# Side-chain variants of a minibinder against a peptidylprolyl isomerase

The target is a eukaryotic peptidylprolyl isomerase.

Target sequence: MGVQREILRMGNGKDHPKPGDPVELNYTGYLYDESNPDHHKGKEFDSSKRQGPLKATIGTGDVIRGWDEGVPQMTLGEKAILTMSGDYAYGEKGFPGLIPPNASLVFEVELLKIRNQCI

Starting minibinder sequence: DNNTDPYYLFVKFQKGELNDRQILQLVKNMIKALENIDSIPKVSPNMMEKAIDFLKDLKKKVDKSDKEAVAAIDKALKLAREVLAELEAQ

All structures and binding effects described here are computational predictions, with no laboratory measurements behind them.

## 1. Lys50→Ala

With Lys50→Ala applied, predicted binding to the target is roughly maintained. In the starting design, Lys50 on the binder's third helix lies against target Phe45 and Leu98. Alanine keeps the Leu98 contact but no longer reaches Phe45.

Apparently a small, helix-friendly side chain is enough here in this background. The starting design remains the template, meaning the best design so far and the one that receives the next mutation.

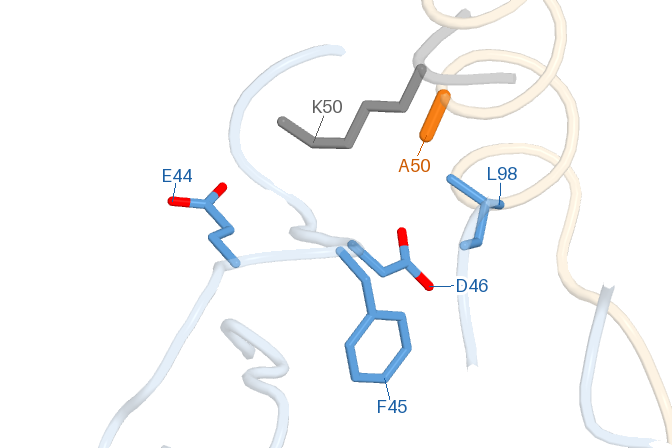
Lys50→Ala, with the old side chain in gray, the new one in orange, and target Glu44, Phe45, Asp46 and Leu98 in blue. Here and below, any dashes link polar atoms that lie close in one sampled model; the description keeps to bonds found in a majority of the models.

## 2. Leu34→Lys

Against the target, Leu34→Lys is predicted to make a far worse binder. Leu34, on the binder's second helix, only grazes target Phe95. The lysine variant cannot be placed reliably on the target, so there are no new contacts to compare.

So marginal a contact hardly explains the drop. One possibility is that the leucine helps hold the binder's helices together, a role that suits a charged side chain poorly. The template keeps Leu34.

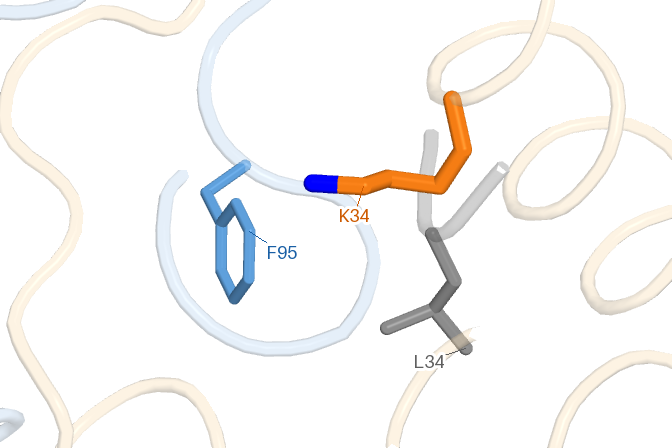
Lys replacing Leu at binder position 34, shown with target Phe95.

## 3. Lys42→Tyr

In the Lys42→Tyr variant, modelled recognition of the target improves over the template. Position 42 is in the binder loop between the second and third helices, where lysine contributes a backbone hydrogen bond to target Tyr90. Tyrosine preserves that bond and also rests against target Leu54.

The likely gain is that the side chain now does useful work, covering a hydrophobic residue with its ring. Tyr42 goes into the template.

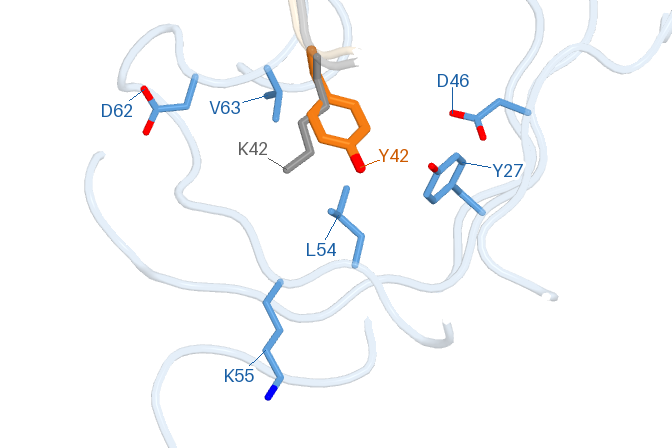
Lys42→Tyr among target Tyr27, Asp46, Leu54, Lys55, Asp62 and Val63.

## 4. Tyr42→Phe

Swap in Tyr42→Phe and the design ends up a stronger predicted binder. The backbone hydrogen bond to target Tyr90 and the contact with Leu54 both persist, and the ring now meets target Val63 as well.

Phenylalanine is tyrosine without the hydroxyl. Burying a hydroxyl is costly unless it finds a partner, so removing it plausibly lets the ring settle better against these aliphatic side chains. Phe42 is carried forward.

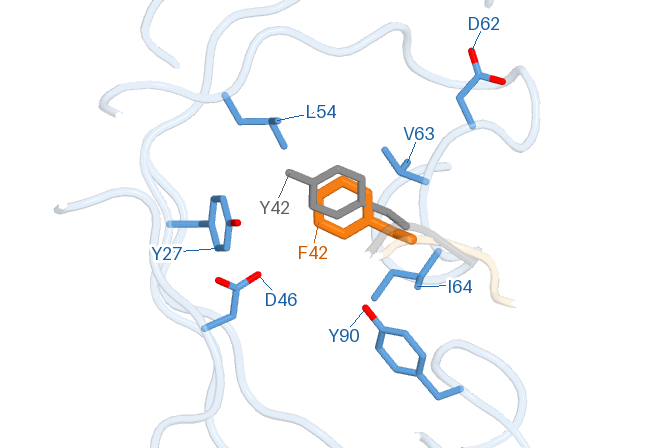
Tyr42→Phe with nearby target residues, including Leu54, Val63, Ile64 and Tyr90.

## 5. Phe42→Val

With Phe42→Val applied, binding is expected to be reduced. Valine retains the backbone bond to target Tyr90 and still touches Val63, but it loses Leu54. The neighboring binder Pro41 also parts from target Ile64, while binder Glu49 gains a contact with target Arg50.

Hydrophobicity alone seems insufficient. Taken together, the residues tried at position 42 suggest a need for a nonpolar side chain large enough to span target Leu54 and Val63. Phe42 stays.

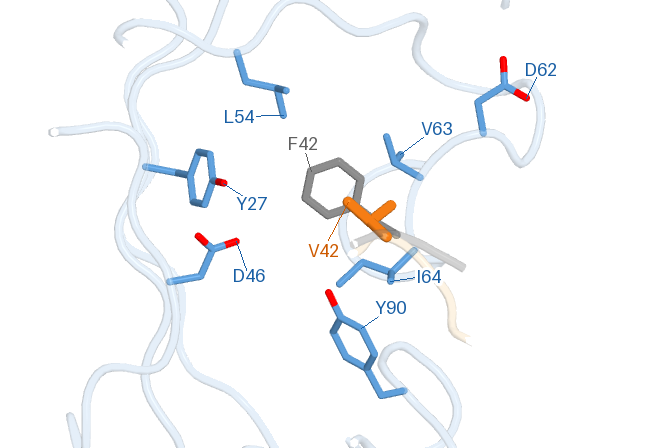
Phe42→Val beside target Leu54, Val63, Ile64, Tyr90 and their neighbors.

## 6. Met47→Tyr

Met47→Tyr makes for a much poorer binder against this target in the predictions. Met47, on the binder's third helix, nestles among target Phe45, Asp46, Tyr90, Phe95 and Leu98. Tyrosine keeps these partners, adds Ile99 and makes a backbone hydrogen bond to Asp46. Elsewhere, binder Leu26 reaches target Pro96, and binder Ala33 and Leu34 reach target Phe95.

The added contacts do not explain the loss. Perhaps flexible methionine follows the shape of this site, whereas a broad, rigid ring fits only with strain. The template retains Met47.

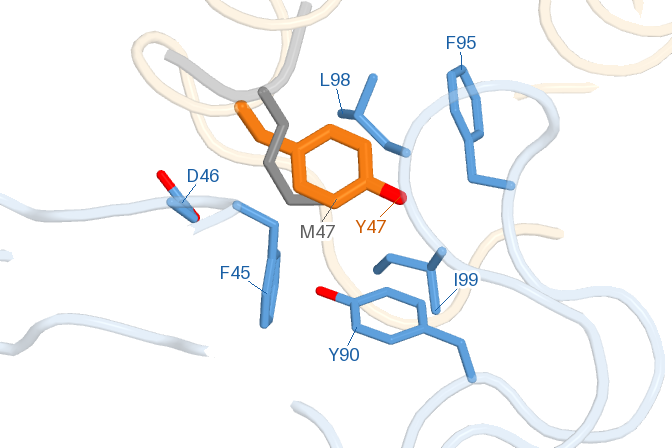
Met47→Tyr surrounded by target Phe45, Asp46, Tyr90, Phe95, Leu98 and Ile99.

## 7. Tyr7→Glu

In the Tyr7→Glu variant, computed recognition of the target is about equal to the template's. Tyr7, on the binder's first helix, lies against target Pro100 and Pro101. Glutamate manages only a faint touch on Pro101.

Aromatic rings often pair well with prolines, but giving up this pairing has little apparent cost, suggesting that it contributes little. The template is unchanged.

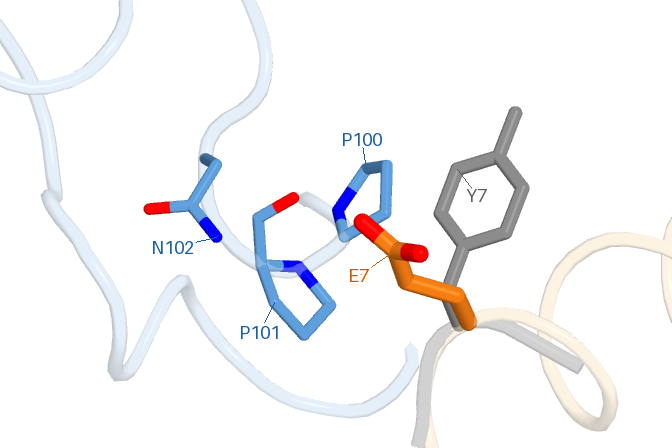
Tyr7→Glu next to target Pro100, Pro101 and Asn102.

## 8. Lys50→Ser

Swap in Lys50→Ser and predicted binding ends up weaker. In the current template, Lys50 hydrogen-bonds to the backbone of target Glu44 and leans on Phe45. Serine does neither and touches target Leu98 instead. Binder Pro41 also loses target Ile64, and binder Met47 loses target Leu98.

Since alanine is tolerated here, shortening the side chain is probably not the whole story. Serine is more polar and less favorable in a helix, which may unsettle nearby packing. The comparison is imperfect, though, because the alanine variant comes from the starting design, where lysine lacks the Glu44 bond. Lys50 is kept.

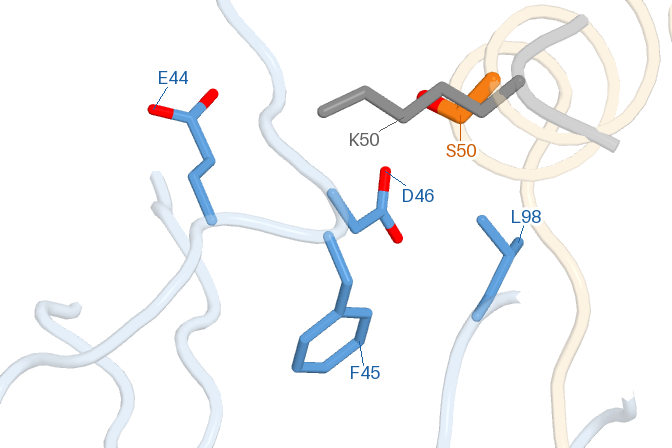
Lys50→Ser with target Glu44, Phe45, Asp46 and Leu98.

## 9. Phe10→Trp

With Phe10→Trp in place, modelled binding holds about steady. In the template, Phe10 on the first helix contacts target Leu31 and Pro100. The larger tryptophan extends to target Leu98 and Ile99 too, while binder Tyr7 loses its contact with Pro100.

There seems to be room for a bigger aromatic residue, but the extra coverage brings no clear benefit. Phe10 remains in the template.

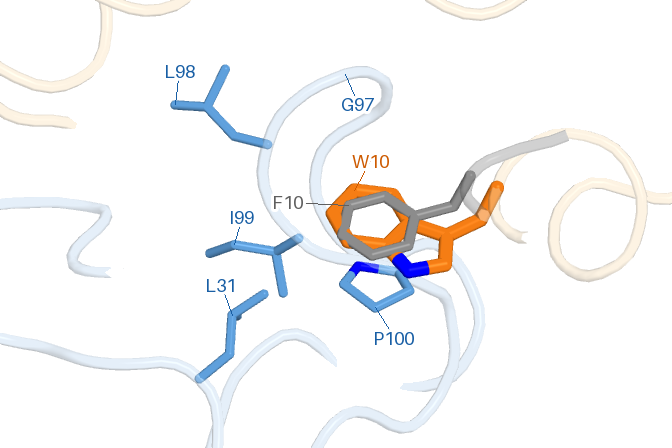
Phe10→Trp alongside target Leu31, Gly97, Leu98, Ile99 and Pro100.

## 10. Ser44→Phe

Against the target, Ser44→Phe is expected to give a worse binder. Ser44, in the binder loop, hydrogen-bonds to target Asp46. Phenylalanine trades that bond for contacts with target Tyr27, Phe45, Asp46, Leu54, Ile64, Trp67, Tyr90 and Phe107. Binder Pro45 now meets target Leu54, and binder Asn46 touches Asp46 and forms a backbone hydrogen bond with it. Farther away, binder Asn29 leaves target Pro96.

Filling an aromatic pocket looks attractive, but the ring removes a hydroxyl partner from a charged group and may shift how the binder sits. Those costs could outweigh the added packing. Ser44 stays.

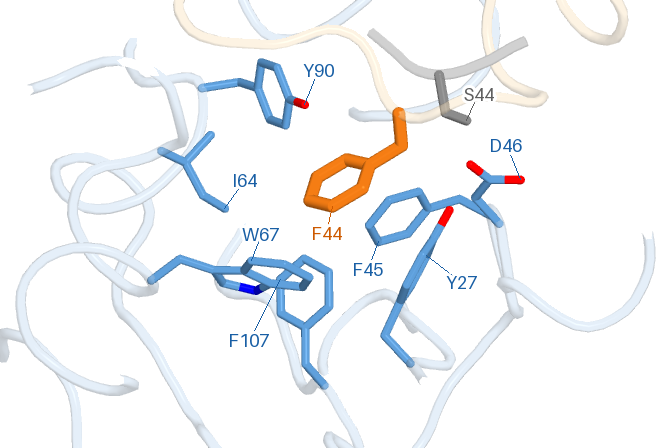
Ser44→Phe amid target Tyr27, Phe45, Asp46, Ile64, Trp67, Tyr90 and Phe107.

## 11. Tyr7→Phe

In the Tyr7→Phe variant, predicted recognition is on a par with the template. Both rings sit against target Pro100 and Pro101, so the hydroxyl appears dispensable.

Together with the glutamate result, this marks position 7 on the first helix as fairly permissive. The template continues with Tyr7.

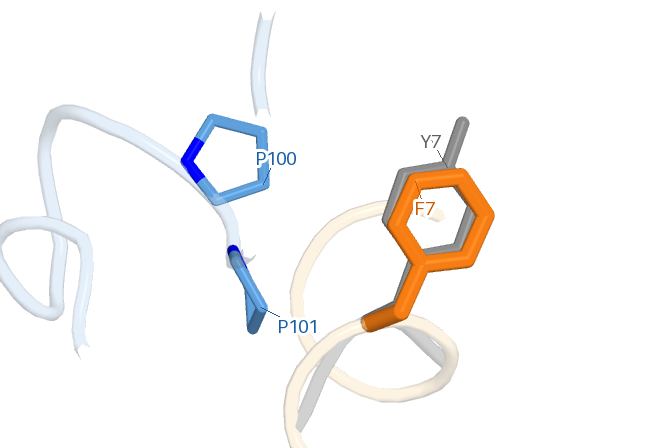
Tyr7→Phe beside target Pro100 and Pro101.

## 12. Met47→Lys

Swap in Met47→Lys and the binder comes out far weaker in the predictions. Methionine contacts target Phe45, Asp46, Tyr90, Phe95 and Leu98. Lysine forms a salt bridge with Asp46 and a hydrogen bond to Tyr90, and still touches Phe95 and Leu98, but it loses Phe45. Binder Pro41 gains a backbone hydrogen bond to target Tyr90, while binder Phe42 and Glu49 pick up target Trp67 and Arg50, respectively.

A charge entering such an aromatic, largely nonpolar site must shed water, and the new polar bonds probably fail to repay that cost. Met47 is retained.

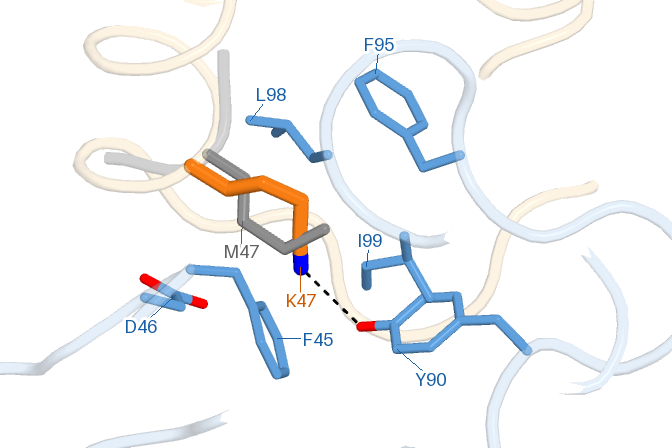
Met47→Lys among target Phe45, Asp46, Tyr90, Phe95, Leu98 and Ile99.

## 13. Asn29→Tyr

With Asn29→Tyr applied, computed binding is essentially maintained. Asn29, on the binder's second helix, touches target Pro96, and tyrosine does the same without finding another partner.

A small amide and a large ring serve about equally, which suggests that this contact asks little of the side chain. The template keeps Asn29.

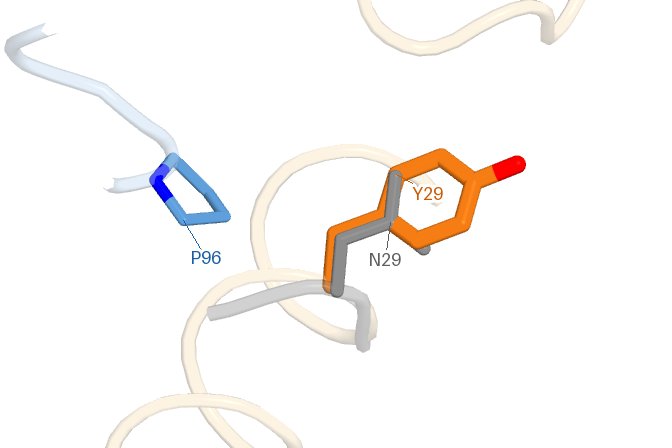
Asn29→Tyr next to target Pro96.

## 14. Phe54→Ile

Against the target, Phe54→Ile makes for a far better predicted binder. Phe54, on the binder's third helix, rests on target Gly97. Isoleucine holds that contact and adds target Leu98. Binder Phe13 now reaches Gly97 and binder Leu26 reaches target Pro96, although binder Met47 loses Leu98.

Glycine has no side chain, so a partner can come very close to its backbone. The bulky ring may hold this target loop at a distance, while the more compact isoleucine lets all three helices close around it. Ile54 joins Phe42 in the template.

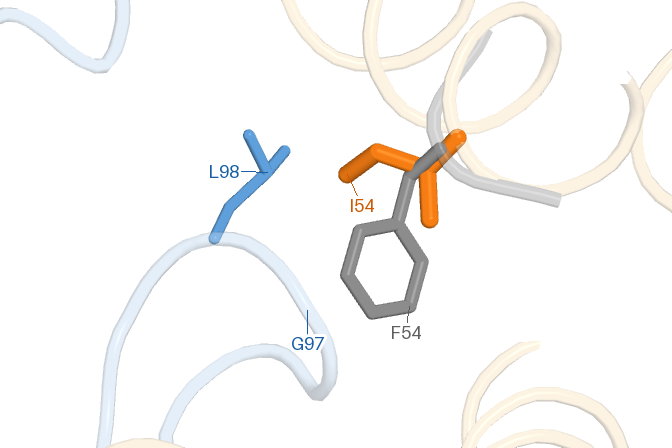
Phe54→Ile with target Gly97 and Leu98.

## 15. Leu26→Pro

In the Leu26→Pro variant, modelled recognition is far poorer than in the template. Leu26, on the second helix, contacts target Pro96, whereas proline has no consistent contact with the target. The first helix also changes partners: binder Pro6 and Tyr7 lose target Pro101, and binder Phe10 loses target Leu31. In their place, binder Asp5 meets Pro101 and Tyr7 meets target Leu31 and Leu98.

Proline lacks the amide hydrogen needed for helical hydrogen bonding, so a distorted helix could explain why the effects spread so far. Leu26 stays.

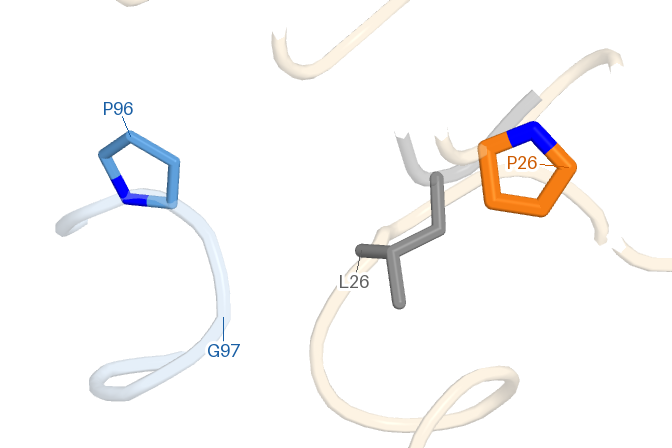
Leu26→Pro near target Pro96 and Gly97.

## 16. Met47→Lys on the Ile54 template

Swap Met47→Lys into the updated template and predicted binding again ends up far weaker. Methionine here touches target Phe45, Asp46, Tyr90 and Phe95. Lysine loses Phe45, keeps the others and adds Leu98, once more forming a salt bridge with Asp46 and a hydrogen bond to Tyr90. Binder Phe42 gains target Tyr27 and Trp67.

Seeing a large penalty in both backgrounds supports the inference that this site accommodates a charge poorly, even with an acidic partner at hand. The mutation is not carried forward.

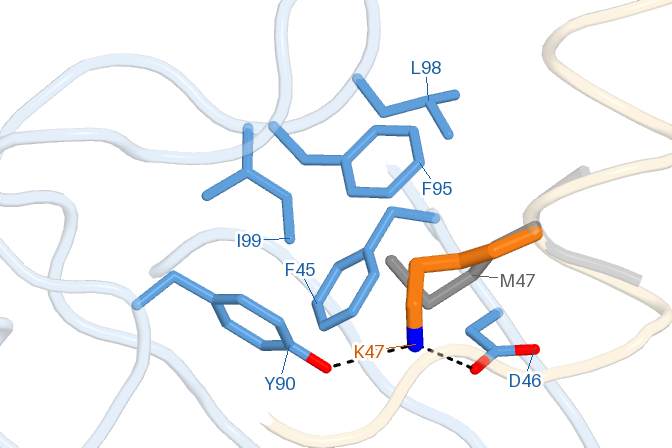
Met47→Lys in the Ile54 template, with target Phe45, Asp46, Tyr90, Phe95, Leu98 and Ile99.

## The best design and what the target favors

The best design overall is Lys42→Phe/Phe54→Ile relative to the start. It is predicted to bind far better than the starting design, and its interface is modelled with confidence.

Final sequence: DNNTDPYYLFVKFQKGELNDRQILQLVKNMIKALENIDSIPFVSPNMMEKAIDILKDLKKKVDKSDKEAVAAIDKALKLAREVLAELEAQ

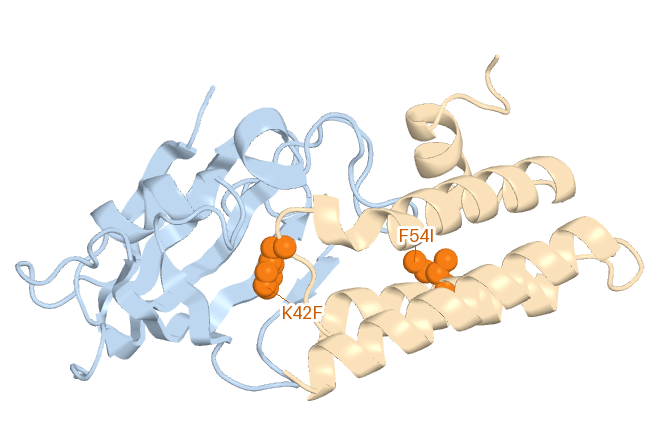
The final complex, with the target in pale blue, the binder in pale orange and the Lys42→Phe/Phe54→Ile side chains as orange spheres.

The predictions favor an interface carried by the binder's loop and third helix. Position 42 does best with a nonpolar aromatic ring spanning target Leu54 and Val63, while its backbone bonds to Tyr90. Position 44 favors a small hydrogen-bonding partner for target Asp46. Position 47 favors flexible, uncharged methionine among target Phe45, Tyr90 and Phe95. At position 54, the site of the largest gain, a compact aliphatic side chain suits target Gly97 and Leu98.

The first two helices cover the target stretch from Pro96 to Pro101. Binder positions 7, 10 and 29 tolerate the substitutions tried, while the leucines at 26 and 34 are best kept, probably in part for the sake of the fold.

The predictions disfavor proline at binder position 26, lysine at 34 or 47, a large ring at 44 or 47, valine in place of the ring at 42, and serine at 50. Extra contacts alone are a poor guide on this target, where the favored side chains appear to be those that match the size and polarity of their site.